# Editing a nanobody against a Steinernema autophagy-related protein

A helical tyrosine, met by both backbone and side chains of the starting nanobody, is the most distinctive residue of this site on an autophagy-related protein from Steinernema. Around it lie a strand phenylalanine, another helix and loops bearing charged residues.

Target sequence: MSSFTPFKKLHSLEKRKSLHEELTRNCPDSFPVICEKSSSSTMPHLVKPRFVVKGKLTVGNFIRHVRARLALTEEETIFVFVKNTIPQMTTTIGELYYKHAEEDGFLYMTYQEESVYGN

Starting nanobody: EVQLVESGGGLVQAGESLRLSCAASGSLSFIILWGWYRQPPGKQREGVAAILGRDLIVYAESVKGRFAISKANAKNTVYLQMNSLRPEDTAVYYCKVLIRGTAYWGQGTQVTVSS

A model of the two together, with the target as the first chain:
């Protein structure tokens, strides 16, 4: 079955703080984001779930980057969640980071396909 | 190491203003976030306003248009101007700075807004 291991289980808190320092060392105005497949999703896992994202980037534009890493077609739709809520497309990554970043310095998001019953 | 001292809290009437100050000492290189959080009575600590990186300002929705955050680099101080205060703004206000993966917090300053 799936061998997926969430970033939080893969790395100790101390290691995650060290990774945060590395990712932010020379990237002012950018913030680390972990975007992982929702456990209820059948989509593939991202090969590189770690992102360093400019704070002014909107959620809508961030989703375009996630779609690109997943190689999704125009017809494929995903949702992105923060704390089990779908943020508005116009919300910025900086706003989400301030509100929801965790002690380890990362903003956590999940992605999931649009659910289709009776396929 | 960084130490933060908040000041400027107090008791005011609804509709009035207060200005909070957060003075920092120690090494302030590579600031990722410098801002304000508050803890209302019996509730969880919540974000209020912050400066992210060099100049990205973010506000909680409940304070947009009423509060203004600013920074005086020469004084190593961040300010929170709080206008049109409401009873629901009553809380202990904490200053936070995030530097190189480490968060530093002040001891807090009480703001009480009476109707």
């Amino acid at each position: 079955m799936s061998s997926f291991t969430p970033f939080k289980k893969l790395h100790s808190l101390e290691k995650r703080k060290s990774l945060h320092e590395e990712l932010t060392r020379n990237c002012p105005d950018s913030f680390p984001v972990i975007c992982e497949k929702s456990s209820s999703s059948t989509m593939p896992h991202l090969v590189k779930p770690r992102f360093v994202v400019k704070g002014k980037l909107t959620v809508g534009n961030f989703i375009r980057h996630v779609r690109a890493r997943l190689a999704l077609t125009e017809e494929e739709t995903i949702f992105v969640f923060v704390k089990n809520t779908i943020p508005q497309m116009t919300t910025t990554i900086g706003e989400l980071y301030y509100k929801h970043a965790e002690e380890d310095g990362f903003l956590y998001m999940t992605y999931q396909e649009e659910s289709v019953y009776g396929n | 190491e960084v130490q933060l001292v908040e000041s400027g809290g107090g008791l005011v009437q609804a509709g009035e203003s207060l200005r909070l100050s957060c003075a920092a000492s120690g090494s302030l290189s590579f600031i990722i976030l410098w801002g304000w959080y508050r803890q209302p009575p019996g509730k969880q600590r919540e974000g209020v306003a912050a400066i992210l990186g060099r100049d990205l300002i973010v506000y909680a929705e409940s304070v947009k248009g009423r509060f203004a955050i600013s920074k005086a680099n020469a004084k190593n101080t961040v300010y929170l101007q709080m206008n049109s205060l409401r009873p629901e703004d009553t809380a202990v206000y904490y200053c936070k700075v995030l530097i190189r993966g480490t968060a530093y917090w002040g001891q807090g300053t009480q703001v009480t807004v009476s109707s």

Numbering runs sequentially along each chain, without an antibody scheme. All structures and binding changes come from a model's assessment of each predicted interface; none is measured. Each candidate is compared with the parent sequence, the best design up to that point.

## Leu56Asp

Leu56, in the binder's CDR2, rests against target loop residues Gly55 and Lys56. With aspartate there, the predicted effect is strongly negative. The model finds no reliable pose; a short, charged side chain may replace leucine's packing poorly, even near a lysine.

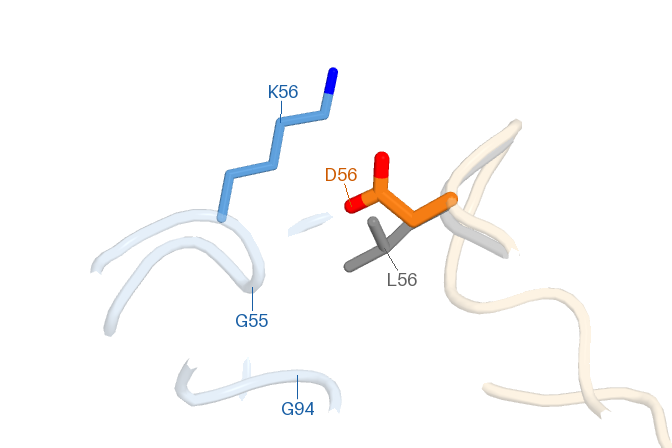
Leu56Asp beside target Gly55, Lys56 and Gly94, with the old side chain gray, the new one orange and target residues blue. The close-ups each come from a single predicted structure, whose polar contacts are dashed; the text goes by what most predictions agree on, which may be fewer bonds.

## Ala50Pro

Ala50 of the binder's CDR2 lies against the helical tyrosine, target Tyr98. The proline candidate scores far below the parent sequence. Its placement is uncertain, but proline may distort the adjoining backbone, where binder Val48 and Ala49 hydrogen-bond to that tyrosine.

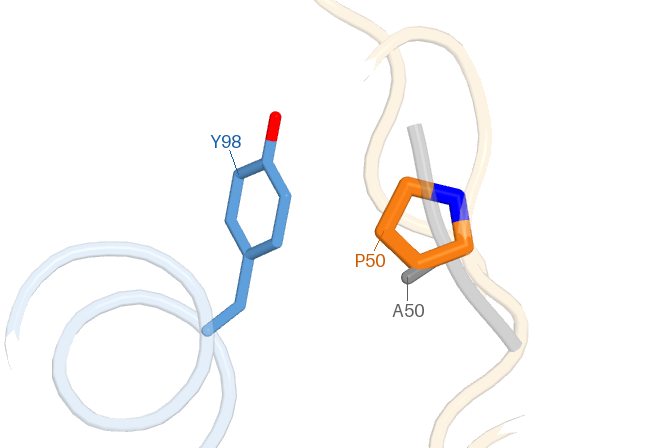
Ala50Pro beside target Tyr98.

## Leu52Phe

The binder's Leu52, also in CDR2, touches target Phe31 and Gly94. Phenylalanine makes the nanobody much less likely to bind, by the model. No convincing complex emerges, perhaps because a rigid ring cannot fit this space.

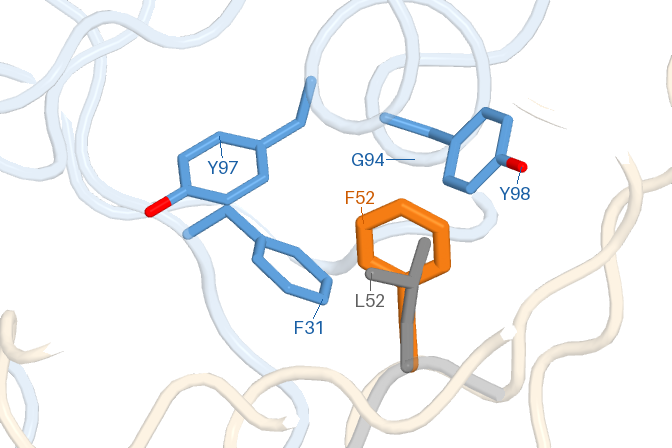
Leu52Phe with target Phe31, Gly94, Tyr97 and Tyr98.

## Arg54Ser

In CDR2, binder Arg54 forms a salt bridge and a backbone hydrogen bond with target Asp29. Serine leaves predicted affinity about the same, and the edit is not kept. The backbone bond survives and the hydroxyl bonds to Asp29, apparently compensating for the lost charge pair.

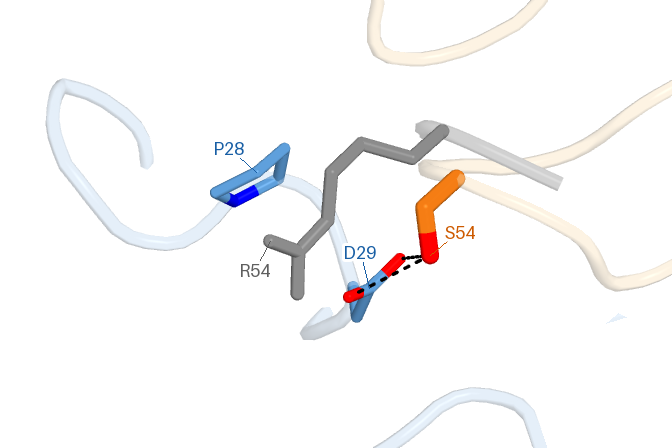
Arg54Ser near target Pro28 and Asp29.

## Leu52Met

This candidate replaces binder Leu52, against target Phe31 and Gly94, with methionine. It is predicted to bind more tightly and becomes the parent sequence. Met52 keeps the Phe31 contact and trades Gly94 for target Tyr98, suggesting that a flexible chain settles well between the rings. Elsewhere, binder Arg54 now packs against target Asp29, while binder Arg100 loosens from target Glu21.

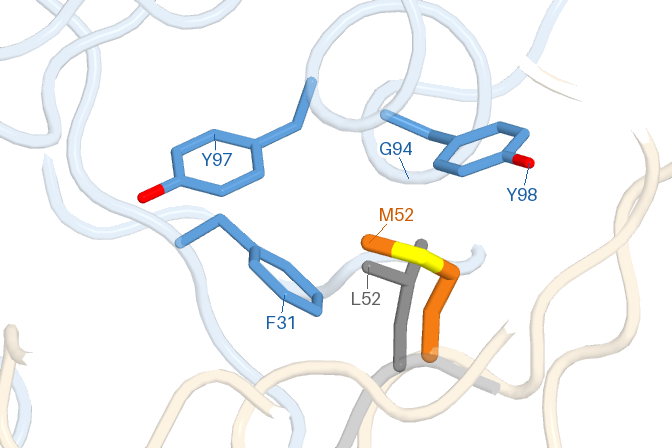
Leu52Met among target Phe31, Gly94, Tyr97 and Tyr98.

## Ile32Met

Ile32, in the binder's CDR1, contacts target Thr24 and Phe31. The predicted effect of methionine is positive, and the edit is carried forward. Met32 retains both partners and reaches target His20, although shedding isoleucine's branch near the backbone may matter more than the extra reach.

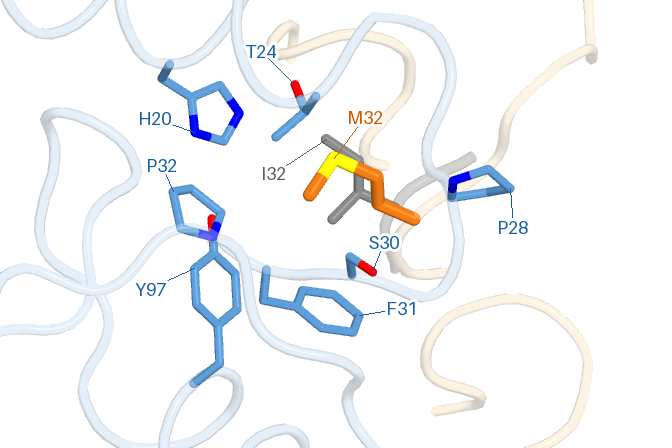
Ile32Met with target His20, Thr24, Phe31 and their neighbours.

## Asp55Gln

In the parent sequence, Asp55 of the binder's CDR2 forms a salt bridge with target Lys56. Predicted affinity is lower with glutamine. The neutral amide finds no lasting partner, so the lost charge pair is the likely cost.

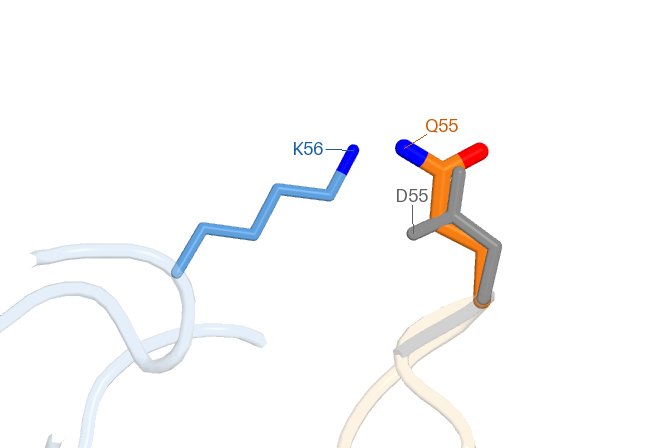
Asp55Gln beside target Lys56.

## Phe30Asn

The binder's CDR1 residue Phe30 leans on target Asn26 and Pro28. Asparagine scores level with the parent sequence and is not adopted. It only grazes target Arg25 and Pro28, implying that the ring's packing contributes little.

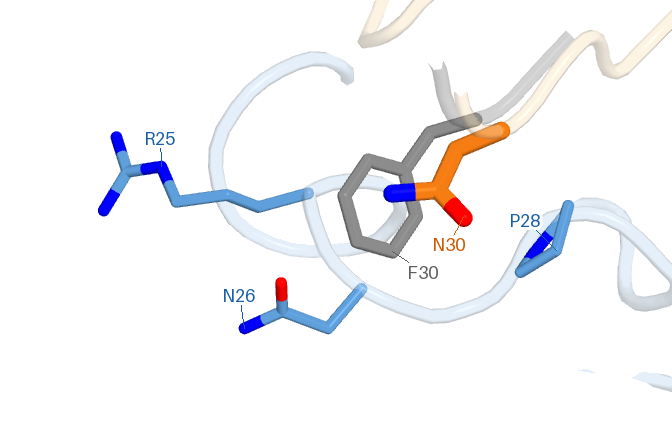
Phe30Asn near target Arg25, Asn26 and Pro28.

## Leu56Ile

Binder Leu56, still against target Gly55 and Lys56, changes to its isomer isoleucine. This candidate is predicted to bind far more weakly. The same partners remain, so the contacts do not explain the drop; branching next to the backbone may strain the loop.

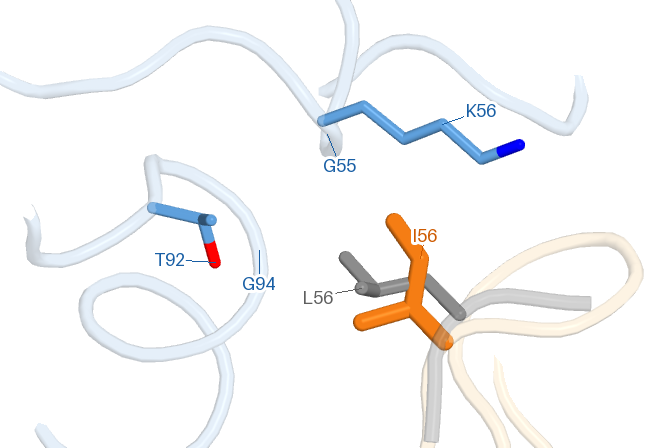
Leu56Ile with target Gly55, Lys56, Thr92 and Gly94.

## Leu56His

Histidine next replaces binder Leu56 alongside target Gly55 and Lys56. The predicted effect is neutral, and leucine stays. His56 keeps both contacts, packs against target Thr92, and hydrogen-bonds to Thr92 and the Gly55 backbone, while binder Met52 reaches target Gly94. The new bonds may merely repay the cost of taking a polar ring out of water.

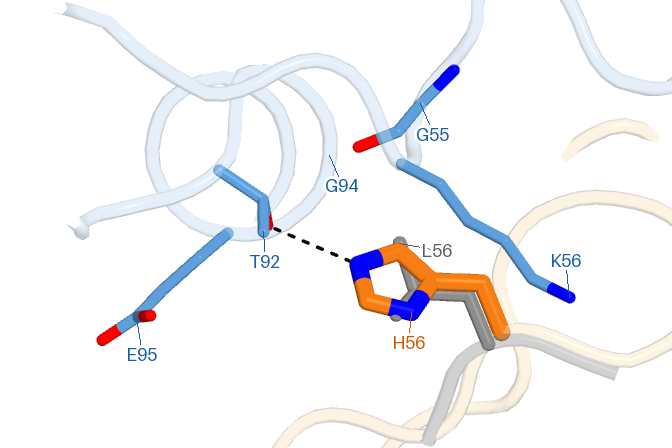
Leu56His with target Gly55, Lys56, Thr92, Gly94 and Glu95.

## Arg100Asp

Arg100, in the binder's CDR3, only brushes target Glu21, Thr24 and Arg25. With aspartate, the nanobody is less likely to bind, by the model. Asp100 keeps just a faint contact with Glu21, whose like charge may repel it.

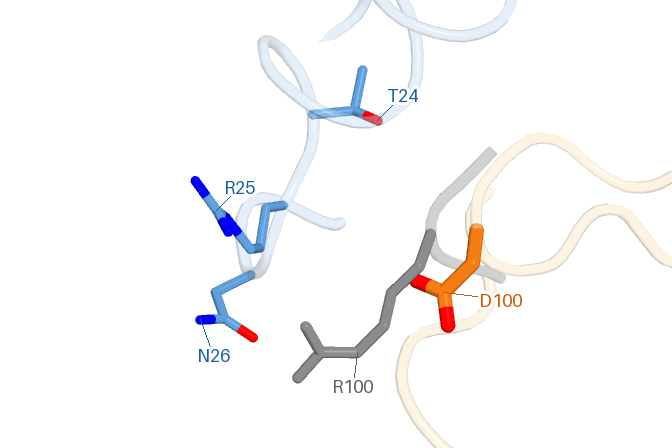
Arg100Asp near target Thr24, Arg25 and Asn26.

## Met32Phe

Binder Met32, lying against target His20, Thr24 and Phe31, becomes phenylalanine. The candidate scores far below the parent sequence. The ring adds target Tyr97 and other packing appears, but binder Asp55 loses its salt bridge to target Lys56, and binder Phe30 leaves target Asn26. The bulk plausibly shifts the whole interface.

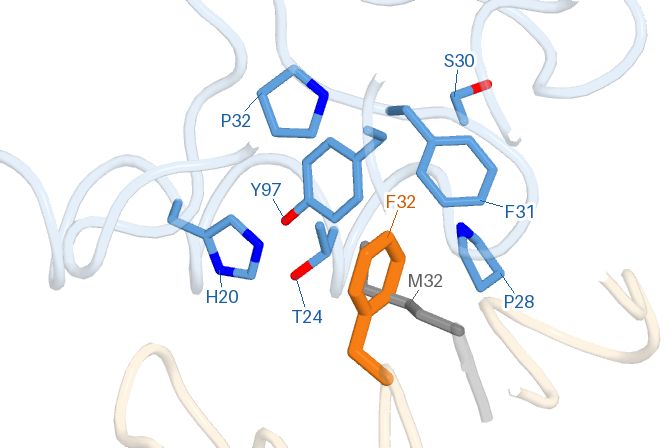
Met32Phe with target His20, Thr24, Phe31, Tyr97 and their neighbours.

## Met32Ser

Serine now replaces binder Met32 and its contacts with target His20, Thr24 and Phe31. Predicted affinity is essentially unchanged, so methionine remains. Ser32 touches target Pro28 and Phe31; binder Leu98 and Arg100 gain packing on target His20 and Arg25 respectively, while binder Arg54 loses its packing on target Asp29. Avoiding crowding here seems more important than filling space.

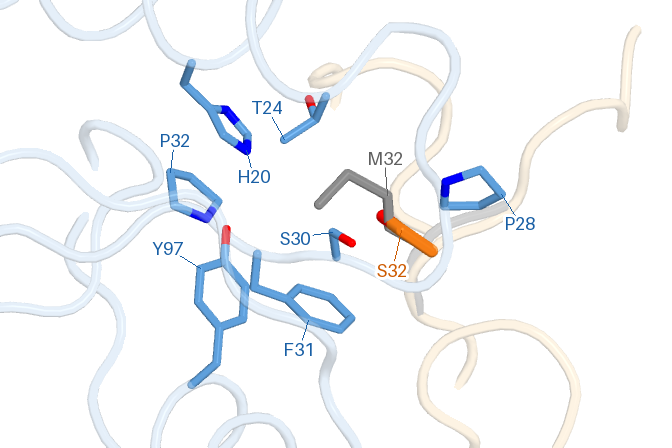
Met32Ser with target His20, Thr24, Pro28, Phe31 and their neighbours.

## Arg100Pro

Binder Arg100, loosely touching target Glu21, Thr24 and Arg25, changes to proline. The candidate is predicted to bind more tightly and becomes the parent sequence. Pro100 packs against those same residues, and binder Leu98 gains contact with target His20. The compact ring probably steadies CDR3 against the helix.

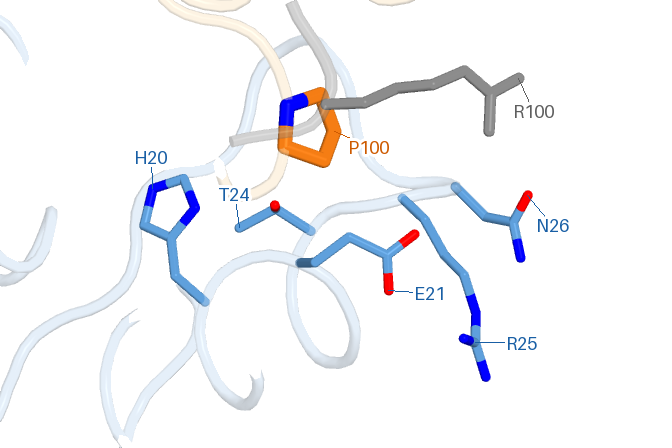
Arg100Pro with target His20, Glu21, Thr24, Arg25 and Asn26.

## Pro100Trp

Tryptophan replaces binder Pro100, which nestles against target Glu21, Thr24 and Arg25. Predicted affinity is far lower. The large ring merely skims the target from His20 to Asn26, and binder Leu98 loses its packing on His20, as though CDR3 were pushed away.

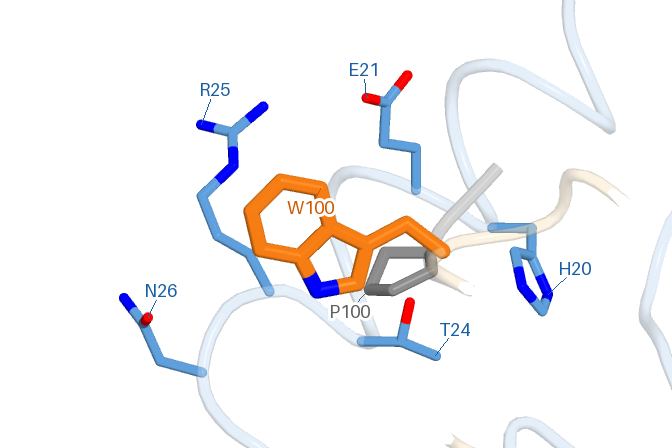
Pro100Trp with target His20, Glu21, Thr24, Arg25 and Asn26.

## Pro100Met

This edit exchanges binder Pro100, with its packing on target Glu21, Thr24 and Arg25, for methionine. The predicted effect is negative. Only the Glu21 contact persists, and binder Leu98 again parts from target His20, suggesting that a nonpolar chain cannot stand in for proline's shape and rigidity.

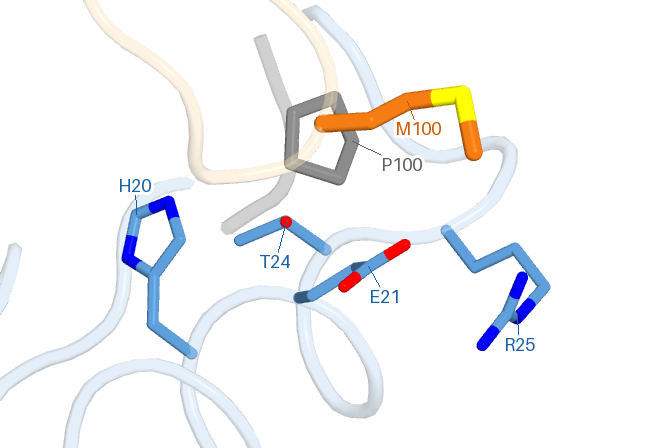
Pro100Met with target His20, Glu21, Thr24 and Arg25.

## Leu98Glu

The binder's CDR3 residue Leu98 sits against target His20 and Tyr97. With glutamate, the candidate is predicted to bind much more weakly. In an altered pose, Glu98 lies against the like-charged target Asp29, and binder Arg54 loses its packing there. The original aromatic patch probably accommodates a carboxylate poorly.

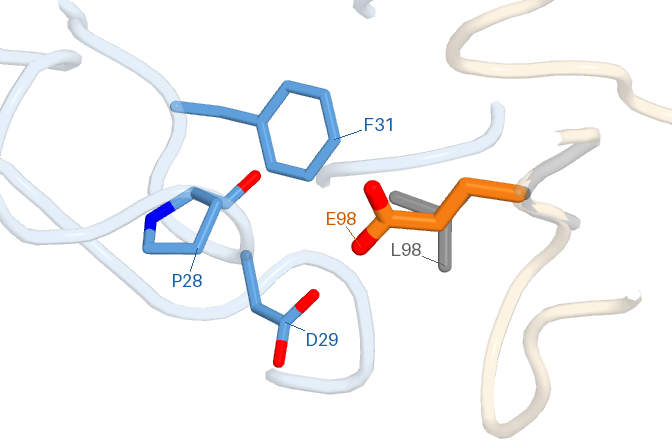
Leu98Glu, with the old binder laid onto the new pose, near target Pro28, Asp29 and Phe31.

## The design with Ile32Met, Leu52Met and Arg100Pro

The best design carries these three edits. It scores far above the starting nanobody, and its interface is predicted with confidence.

Final sequence: EVQLVESGGGLVQAGESLRLSCAASGSLSFIMLWGWYRQPPGKQREGVAAIMGRDLIVYAESVKGRFAISKANAKNTVYLQMNSLRPEDTAVYYCKVLIPGTAYWGQGTQVTVSS

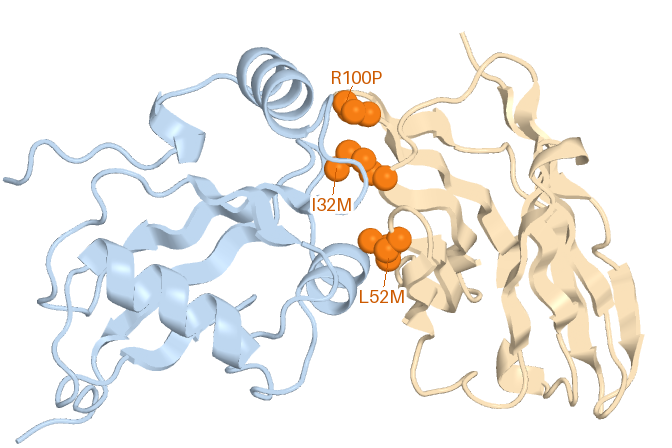
The whole final complex, with the target pale blue, the binder pale orange and side chains that differ from the start as orange spheres.

## What the predictions favor

Target Tyr98 anchors the modelled interface, hydrogen-bonding with binder Trp36, Tyr37, Val48 and Ala49 and packing against binder Tyr37, Ala50, Met52 and Val58. The predictions favor keeping alanine at binder position 50 and placing flexible methionine at 52, between target Phe31 and Tyr98. Binder position 32 accepts methionine or serine, both unbranched.

Along the target's helix, the model prefers compact proline at binder position 100 and nonpolar leucine at 98, against target His20 and Tyr97. Near target Lys56, it favors aspartate at binder position 55 and leucine or histidine at 56. Binder position 54 can meet target Asp29 with either arginine or serine, and position 30 tolerates losing its ring.

In the binder, the predictions argue against large aromatic rings at 32, 52 and 100, proline at 50, isoleucine at 56, and acidic side chains at 56, 98 and 100. Shape appears to count for more than added contacts on this surface.